The target is a polymorphic toxin type 50 domain-containing protein from Weizmannia acidilactici, possibly just one domain of it.

Target sequence: MRNKIKNGVITTNINPEKQARHIYGNPSYEAYKNKLEKKGIHGLSYIIISQEEAQKLVKKYAGTGRIWLNGLKFANKETILNNEQKIGYYVDIEGNHILTSVFDIRYSKTGVHIFPTKGDG

Starting antibody Fv, with the heavy (H:) and light (L:) chains each numbered sequentially: VH: QVQLVQSGGGLVQPGGSLRVSCAASGFTLSSYAMDWVRQAPGKGFEWVGRSQINPDRWTTEYAASVRGRFTISRHTSEDLLYLELNTVKTEDTAVYFCARARPSDDDPDYGRGGFDIWGQGTMVTVSS VL: DIQMTQSPSSVSASVGDRVIITCRASQGIDDELAWYQQKPGRAPRLLIYDAKNLESGVPSRFSGRGSGTEFTLTINSLQPEDFATYYCQQYDALPWTFGGGTKVEIK

Modelled complex:
Amino acid sequence: MRNKIKNGVITTNINPEKQARHIYGNPSYEAYKNKLEKKGIHGLSYIIISQEEAQKLVKKYAGTGRIWLNGLKFANKETILNNEQKIGYYVDIEGNHILTSVFDIRYSKTGVHIFPTKGDG
Amino acid sequence: QVQLVQSGGGLVQPGGSLRVSCAASGFTLSSYAMDWVRQAPGKGFEWVGRSQINPDRWTTEYAASVRGRFTISRHTSEDLLYLELNTVKTEDTAVYFCARARPSDDDPDYGRGGFDIWGQGTMVTVSS
Amino acid sequence: DIQMTQSPSSVSASVGDRVIITCRASQGIDDELAWYQQKPGRAPRLLIYDAKNLESGVPSRFSGRGSGTEFTLTINSLQPEDFATYYCQQYDALPWTFGGGTKVEIK
């Protein structure tokens, strides 16, 4: 799996529309947060860095983190634990906004986005 | 092959308890949001509850009609999903289905919808 | 709760007929709607997800259309195995809710 990420078999280009839903202050963030709240998902983690800075982090770290699997199949998620730059806020189940440098790279056929997390899953 | 195989159920008196089990085969249960849906005899469907992919991030959700009485849980190392029915009422009489939700294409940790795999159903009859 | 109103409640049809089933939501649900087929004594089978997407293994004679509040399932050239009850289901907002069903019967 790491080789497919590093070889470009799995794209590492940020999808700007997917990433915008995780940028505080973006109208797409509020729309997505409200959509999730209707499903009982309260709180939406967000980045405070630019999409350009996010793309640099993906370029630097993709394929180097913890790869998540669904059985033997890639779960389209990689967790980066060793980044030192604060990149955004993880919003926990109690609604607290927690500044973090830890993020997931979330993979899809149309591009990736980064998602702040506390790194435990 | 991908399937959900259910067990448990049967006859229970009002106020009683029972457990329905759902076993995943051909896929990893912990990678999917899982729902319980019921169908009363000769009727349509009623959603019962959802167990999310990531329980540390998302709470288990229940229909108002069962909240506080039913519990959804998982045994992840064995790919088992449970529905515990407590303090049952006659109106809980139904066939209970476990169902696998399609994940979001955008955020694979979020369950979305469209139940692409269903268990075969388990009859629960609540009768005095 | 979002009410899902399905019409008709039943239809009598012949093999080869085109059957159209309508589902109406009490509020906007974007494209977050699924269609299921259920035969007596069986679990439902997913046909269409996200309003328009054909589930893998489902014949191309099935199609879905719509967004917002009005949705249709179309069966082009009805086949003998298509006599069943069909349900829509929204997953925009909790609780997830289903239409009342449409029974497609042999004429």
């Amino acid at each position: 799996m790491r080789n497919k990420i590093k070889n470009g078999v799995i794209t590492t280009n940020i999808n700007p529309e997917k990433q915008a839903r995780h940028i505080y202050g973006n109208p797409s963030y509020e729309a997505y947060k409200n959509k999730l709240e209707k499903k009982g998902i309260h709180g939406l983690s967000y980045i405070i860095i630019s999409q350009e800075e996010a793309q640099k982090l993906v370029k630097k770290y993709a394929g180097t983190g913890r790869i998540w699997l669904n059985g033997l199949k890639f779960a389209n998620k990689e967790t980066i634990l060793n980044n030192e730059q604060k990149i955004g806020y993880y919003v926990d189940i109690e609604g607290n906004h927690i500044l973090t440098s830890v993020f997931d790279i979330r993979y899809s056929k149309t591009g990736v986005h980064i998602f702040p997390t506390k790194g435990d899953g | 092959q991908v399937q959900l195989v259910q067990s448990g159920g049967g006859l229970v008196q009002p106020g009683g308890s029972l457990r329905v089990s759902c076993a995943a085969s051909g896929f990893t249960l912990s990678s999917y949001a899982m729902d319980w849906v019921r169908q009363a005899p000769g009727k349509g469907f009623e959603w019962v509850g959802r167990s999310q992919i990531n329980p540390d991030r998302w709470t288990t959700e229940y229909a108002a009609s069962v909240r506080g009485r039913f519990t959804i849980s998982r045994h992840t190392s064995e790919d088992l999903l449970y529905l515990e029915l407590n303090t049952v009422k006659t109106e809980d009489t139904a066939v209970y289905f476990c169902a696998r939700a399609r994940p979001s294409d955008d955020d694979p940790d979020y369950g979305r919808g469209g139940f692409d795999i269903w268990g075969q159903g388990t009859m629960v009859t609540v009768s005095s | 709760d979002i009410q899902m109103t399905q019409s008709p409640s039943s239809v009598s049809a012949s093999v080869g007929d085109r059957v159209i089933i309508t589902c109406r939501a009490s509020q906007g649900i974007d494209d977050e709607l699924a269609w299921y087929q259920q035969k007596p004594g069986r679990a439902p089978r997913l046909l269409i997800y996200d309003a328009k997407n054909l589930e893998s293994g489902v014949p191309s004679r099935f199609s879905g259309r719509g967004s917002g509040t009005e949705f249709t399932l179309t069966i082009n050239s009805l086949q003998p195995e298509d006599f069943a009850t069909y349900y829509c289901q929204q997953y925009d907002a909790l609780p997830w809710t289903f239409g009342g069903g449409t029974k497609v019967e042999i004429k």

All structures and effects described here are computed by a prediction model rather than measured, and real binding may differ.

The first design combines H:Arg112 to Leu with L:Tyr91 to Asp, and its predicted binding surpasses that of the starting antibody. In CDR-H3, H:Arg112 sits close to target Lys35, positive charge against positive charge. Leucine removes that repulsion and packs against target Lys39, while L:Glu32 gains a salt bridge to target Lys35. Position L:91 in CDR-L3 hydrogen bonds to target Lys39 through its backbone with either side chain. Making the binder more negative beside these lysines plausibly helps, though the credit cannot be divided between the replacements. This design becomes the baseline.

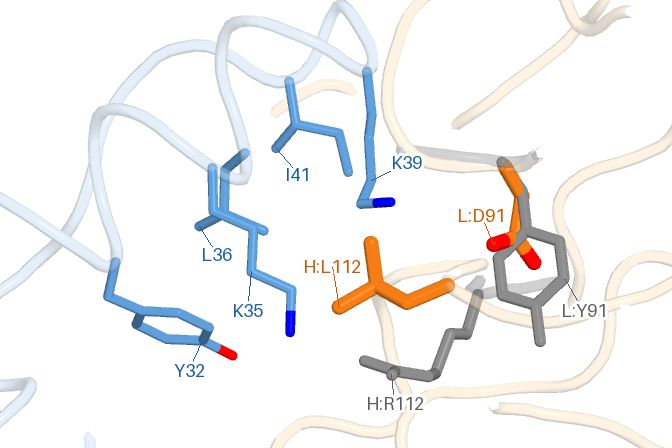
H:Arg112 to Leu and L:Tyr91 to Asp near target Lys35, Leu36 and Lys39, with old side chains in gray, new ones in orange and target residues in blue. These views use one predicted model apiece and draw its polar contacts as dashes; the description keeps to bonds found in a majority of the models.

Next is H:Pro108 to Asp in CDR-H3, and the predicted verdict is an impaired binder. The proline only grazes target Ala75, Lys77 and Arg106, and the aspartate makes similarly faint contact around target His22, Arg106 and His113. Neighboring H:Asp107 loses its salt bridge to target Arg106. The loop may be giving up proline's rigidity for little in return, and the baseline stays.

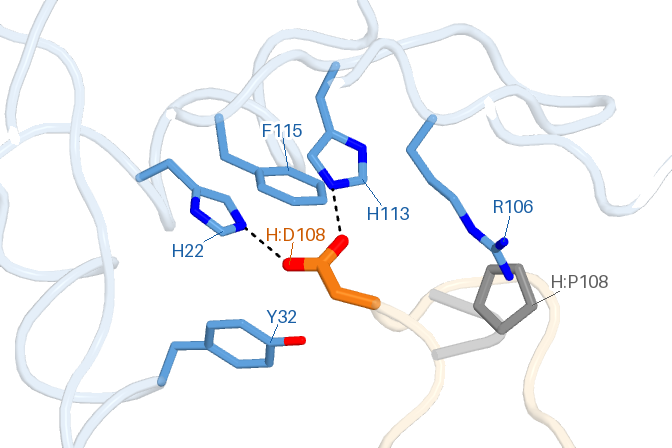
H:Pro108 to Asp near target His22, Arg106 and His113, with the old binder laid onto the new pose.

As a result of H:Arg57 to Asn in CDR-H2, predicted affinity holds about level. A salt bridge to target Glu94 gives way to packing on target Ile93. Elsewhere, H:Thr59 also settles against target Ile93, while H:Asp106 and H:Asp107 lose salt bridges. The gains and losses seem to cancel, suggesting that the arginine is dispensable. The baseline is unchanged.

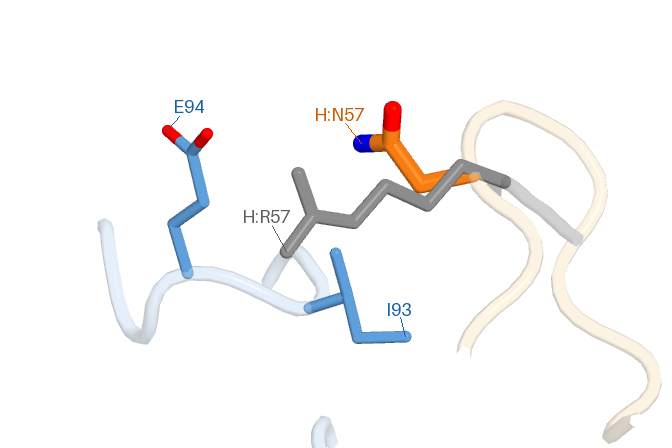
H:Arg57 to Asn beside target Ile93 and Glu94.

As for H:Ser31 to Leu in CDR-H1, this design is predicted to bind the target more tightly. Serine offers a hydrogen bond to target Asn70, whereas leucine packs against both that residue and target Trp68. Covering an aromatic surface with a nonpolar side chain is probably worth more than a small polar contact that competes with water. CDR-H2 also gains contacts at target His42, Gly43 and Ile93, although salt bridges to target Lys18, Arg106 and Lys118 disappear. H:Leu31 joins the baseline.

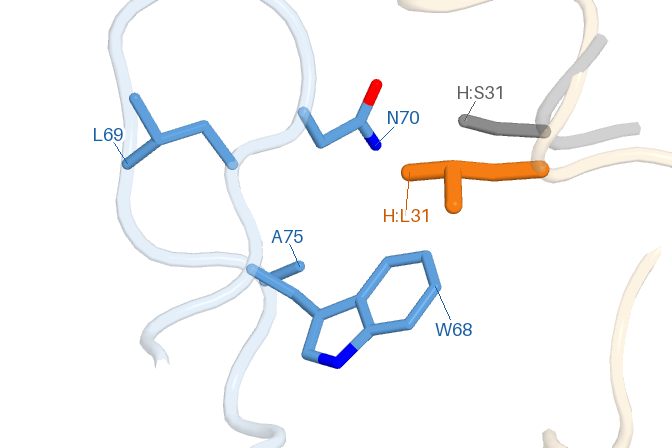
H:Ser31 to Leu beside target Trp68 and Asn70.

H:Pro108 to Asp comes up again on this baseline, and the affinity prediction points down. Where proline packs on target Arg106, aspartate now forms a salt bridge with target Arg21, hydrogen bonds to target His22 and His113, and packs on target Tyr32 and Phe115. That looks attractive locally, but the pose shifts and H:Asn54 loses its hold on target Gly40 and His42. The cost in CDR-H2 may outweigh the new contacts, so the proline stays.

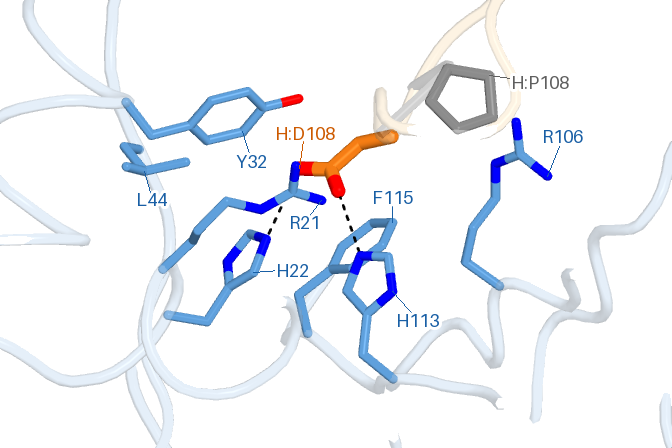
H:Pro108 to Asp among target Arg21, His22, Tyr32, His113 and Phe115.

With L:Glu32 to Gln in place in CDR-L1, the target is predicted to be engaged about as well as by the baseline. Glutamate forms salt bridges with target Lys35 and Lys39. Glutamine loses the charge but still packs on the first lysine and hydrogen bonds to the second. A neutral polar group of the same shape apparently suffices, and the baseline keeps its glutamate.

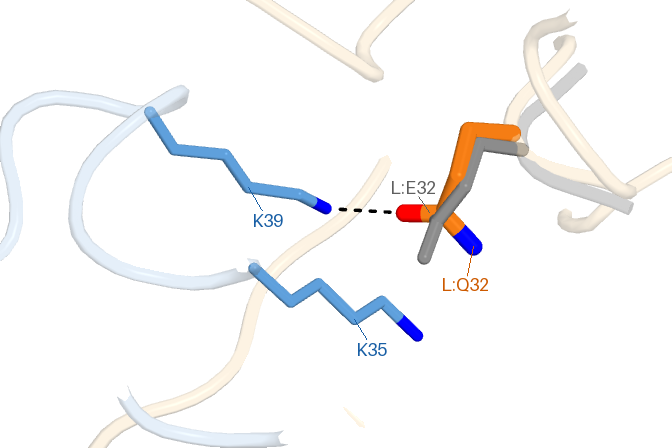
L:Glu32 to Gln beside target Lys35 and Lys39.

For H:Tyr32 to Trp together with H:Asp109 to Phe, predicted binding trails the baseline by a wide margin. In CDR-H1, tryptophan packs on target Asn70 but lacks the tyrosine's hydrogen bond to it. In CDR-H3, phenylalanine rests on target Trp68 and Lys77, giving up the aspartate's salt bridges to target Lys77 and Arg106. Removing an acid from this basic patch is a likely cost, though either replacement could be responsible. Neither is kept.

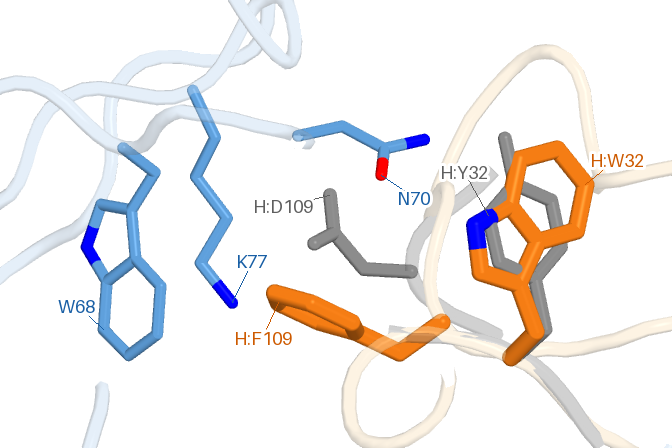
H:Tyr32 to Trp and H:Asp109 to Phe near target Trp68, Asn70 and Lys77, with the old binder laid onto the new pose.

The next design carries H:Leu31 to Met, H:Arg50 to Gln, H:Asp56 to Arg and L:Leu94 to Glu. The computed verdict is a severely impaired binder. H:Met31 keeps target Trp68 but loses target Asn70, and H:Gln50 drops the arginine's faint contact with target Lys39. L:Glu94 makes the same contacts as leucine with target Lys38 and Lys39.

The largest rearrangement is in CDR-H2, where H:Asp56 packs on target Tyr90 and hydrogen bonds to the backbone of target Ile93. The arginine lies instead by target Trp68, forming salt bridges with target Asp104 and Asp120 but approaching the like charge of target Lys77. H:Asn54 also loses contacts. A displaced loop could explain the drop, but no single replacement is isolated, and all are discarded.

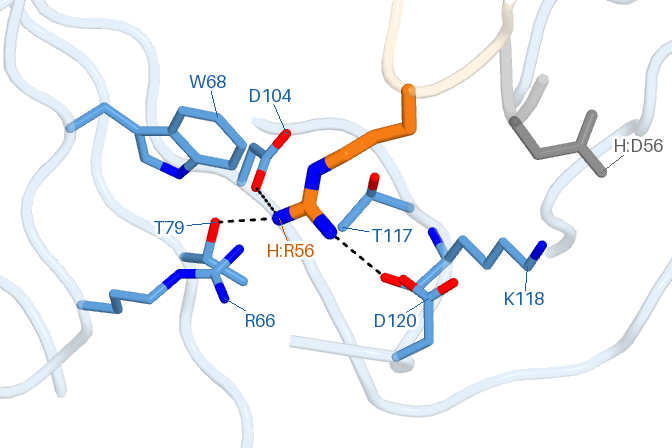
H:Asp56 to Arg near target Trp68, Asp104 and Asp120, with the old binder laid onto the new pose.

As a result of H:Leu31 to Thr plus H:Asp106 to Glu, expected affinity decreases. Threonine hydrogen bonds to target Asn70 but gives up the packing on target Trp68, and H:Thr28 loses its bond to the backbone of target Gly71. In CDR-H3, the longer glutamate packs on target Arg21, which aspartate only brushes. The loss fits the earlier advantage of leucine over serine, though the glutamate may contribute. The baseline stands.

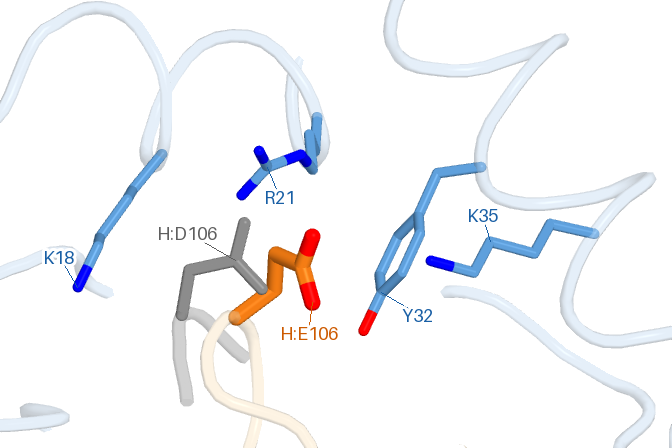
H:Asp106 to Glu near target Lys18 and Arg21.

Turning to H:Leu31 to Ser with H:Asp109 to Tyr, the model has this design binding more loosely. Serine leaves target Trp68 and hardly reaches target Asn70. Tyrosine packs on target Arg106 but cannot replace the aspartate's salt bridges, although H:Asp107 picks one up with that arginine. Since serine is already the less favored residue at H:31, the tyrosine's own effect is uncertain. Neither replacement is carried forward.

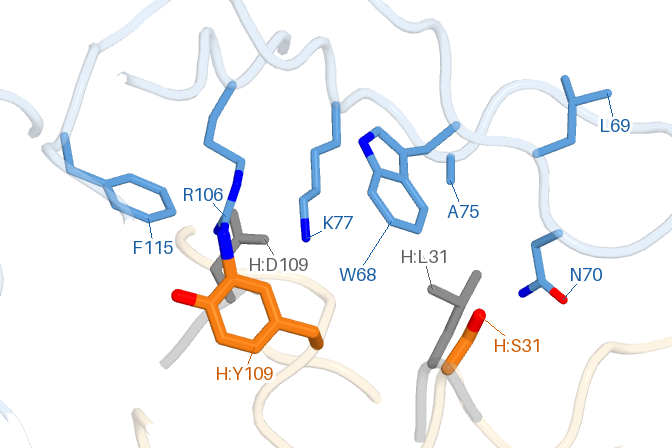
H:Leu31 to Ser and H:Asp109 to Tyr near target Trp68, Asn70, Lys77 and Arg106.

For H:Tyr110 to Leu in CDR-H3, the affinity prediction points sharply down. The tyrosine nestles among target His22, Tyr32, Leu36, Leu44 and Phe115 and hydrogen bonds to the backbone of target Ser45. Leucine reaches only target Leu36 and Ile41, and contacts made by H:Leu31 and H:Asn54 are lost as well. This lone replacement suggests that hydrophobicity is not enough here, and that the ring's reach and perhaps its hydroxyl help seat the binder. The tyrosine stays.

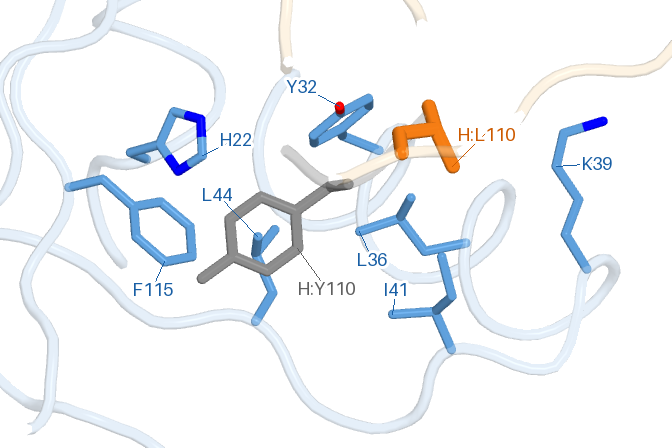
H:Tyr110 to Leu among target His22, Tyr32, Leu36, Ile41, Leu44 and Phe115.

With H:Ile53 to Leu, H:Asp56 to Tyr, H:Pro103 to Ser and H:Pro108 to Asp in place, the target is predicted to be engaged better than by the baseline. Positions H:53 and H:103 make no lasting target contact before or after. H:Tyr56 gives up the bond to the backbone of target Ile93 but packs on target Lys118 as well as Tyr90, surfaces that suit an aromatic ring. H:Asp108 trades packing on target Arg106 for a salt bridge to target Arg21 and hydrogen bonds to target His22, Tyr32 and His113.

That same aspartate is predicted to weaken binding on its own, even with similar contacts. Perhaps H:Ser103 lets CDR-H3 accommodate it, or the CDR-H2 replacements compensate for it. The whole set becomes the baseline.

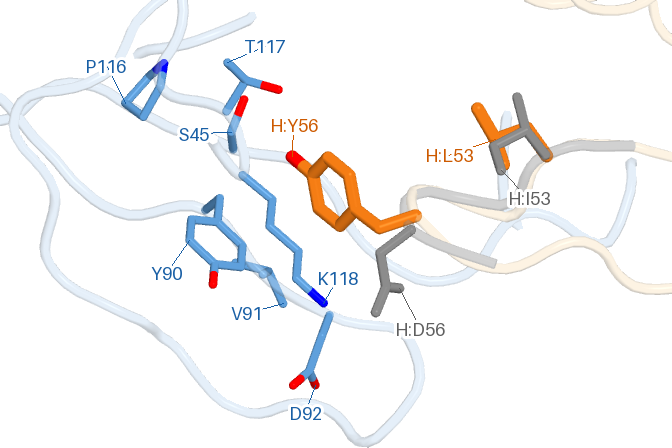
H:Asp56 to Tyr and H:Ile53 to Leu, with target Tyr90, Thr117 and Lys118.

Predicted binding by the design with H:Phe27 to His and H:Leu31 to Asp falls short of the new baseline. Position H:27 makes only glancing contact with target Asn70 either way. Aspartate, short and charged, loses the leucine's packing on target Trp68 and Asn70 and finds no steady partner. H:Thr28 also lets go of target Leu69, Asn70 and Gly71. CDR-H1 appears to loosen, possibly through both replacements, and neither is kept.

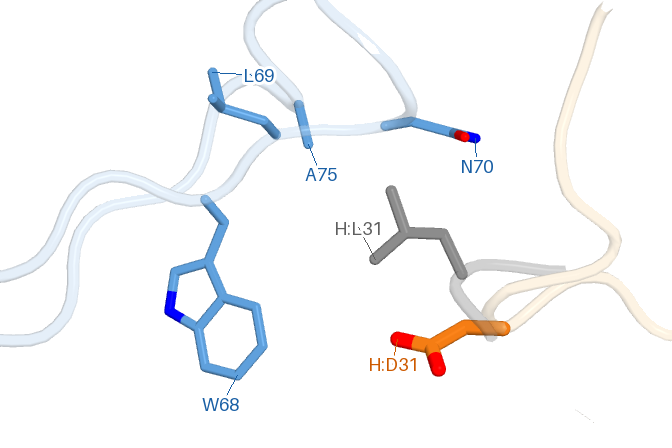
H:Leu31 to Asp near target Trp68, Leu69 and Asn70.

When H:Phe27 to His is paired with H:Asp108 to Tyr, the predicted verdict is a much poorer binder. The histidine makes no steady contact, and H:Thr28 and H:Leu31 lose contacts around target Asn70. Tyrosine keeps the packing on target Phe115 but none of the aspartate's salt bridging or hydrogen bonding. The site probably suits a compact acid better than a bulky ring, although the histidine may share the blame. The baseline stays.

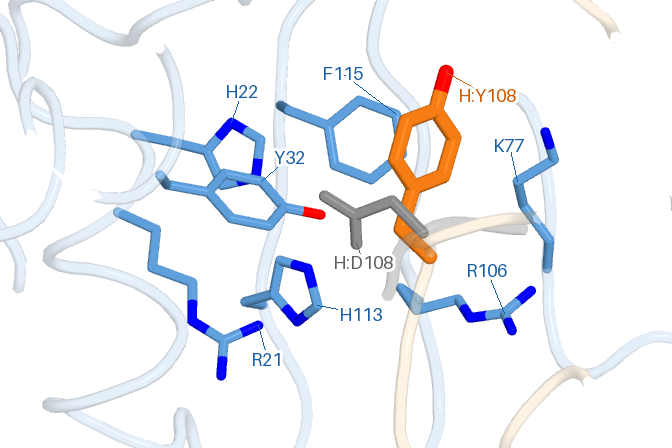
H:Asp108 to Tyr among target Arg21, His22, Tyr32, His113 and Phe115.

The best design overall carries H:Leu31, H:Leu53, H:Tyr56, H:Ser103, H:Asp108, H:Leu112 and L:Asp91. It is predicted to bind far better than the starting antibody, with a confidently modelled interface.

Final sequence: VH: QVQLVQSGGGLVQPGGSLRVSCAASGFTLSLYAMDWVRQAPGKGFEWVGRSQLNPYRWTTEYAASVRGRFTISRHTSEDLLYLELNTVKTEDTAVYFCARARSSDDDDDYGLGGFDIWGQGTMVTVSS VL: DIQMTQSPSSVSASVGDRVIITCRASQGIDDELAWYQQKPGRAPRLLIYDAKNLESGVPSRFSGRGSGTEFTLTINSLQPEDFATYYCQQDDALPWTFGGGTKVEIK

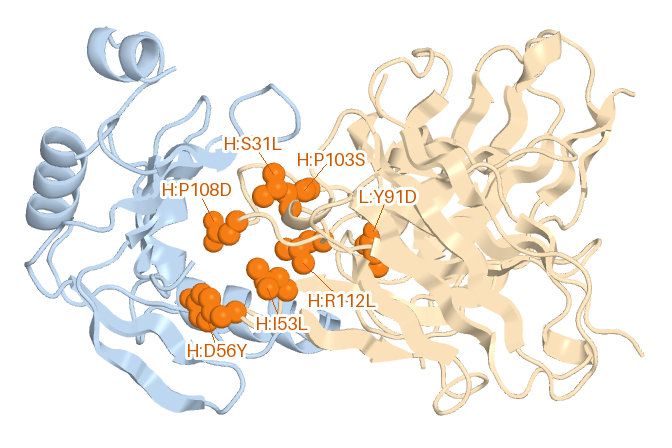
The whole final complex, with the target in pale blue, the binder in pale orange and side chains that differ from the start as orange spheres.

For this target, the predictions favor nonpolar and aromatic contacts alongside acids facing its basic residues. The clearest preferences are leucine at H:31, against target Trp68 and Asn70, and tyrosine at H:110, which in the final model packs on target Leu36 and Ile41. With less certainty, they favor H:Asp109 opposite target Arg106, H:Tyr56 against target Tyr90 and Lys118, and H:Leu112 with L:Asp91 at the helix bearing target Lys35 and Lys39. H:Thr28, H:Asn54 and the CDR-L3 backbone supply supporting hydrogen bonds, while H:57 and L:32 each tolerate a neutral amide. H:Asp108 fits by target Arg21, His22 and His113, but appears in an improved design only with its accompanying replacements.

The predictions argue against small polar residues at H:31 and leucine at H:110. They also suggest avoiding positive charge near target Lys35, aromatic rings in place of the acids at H:108 and H:109, and local gains that cost CDR-H2 its hold on the target.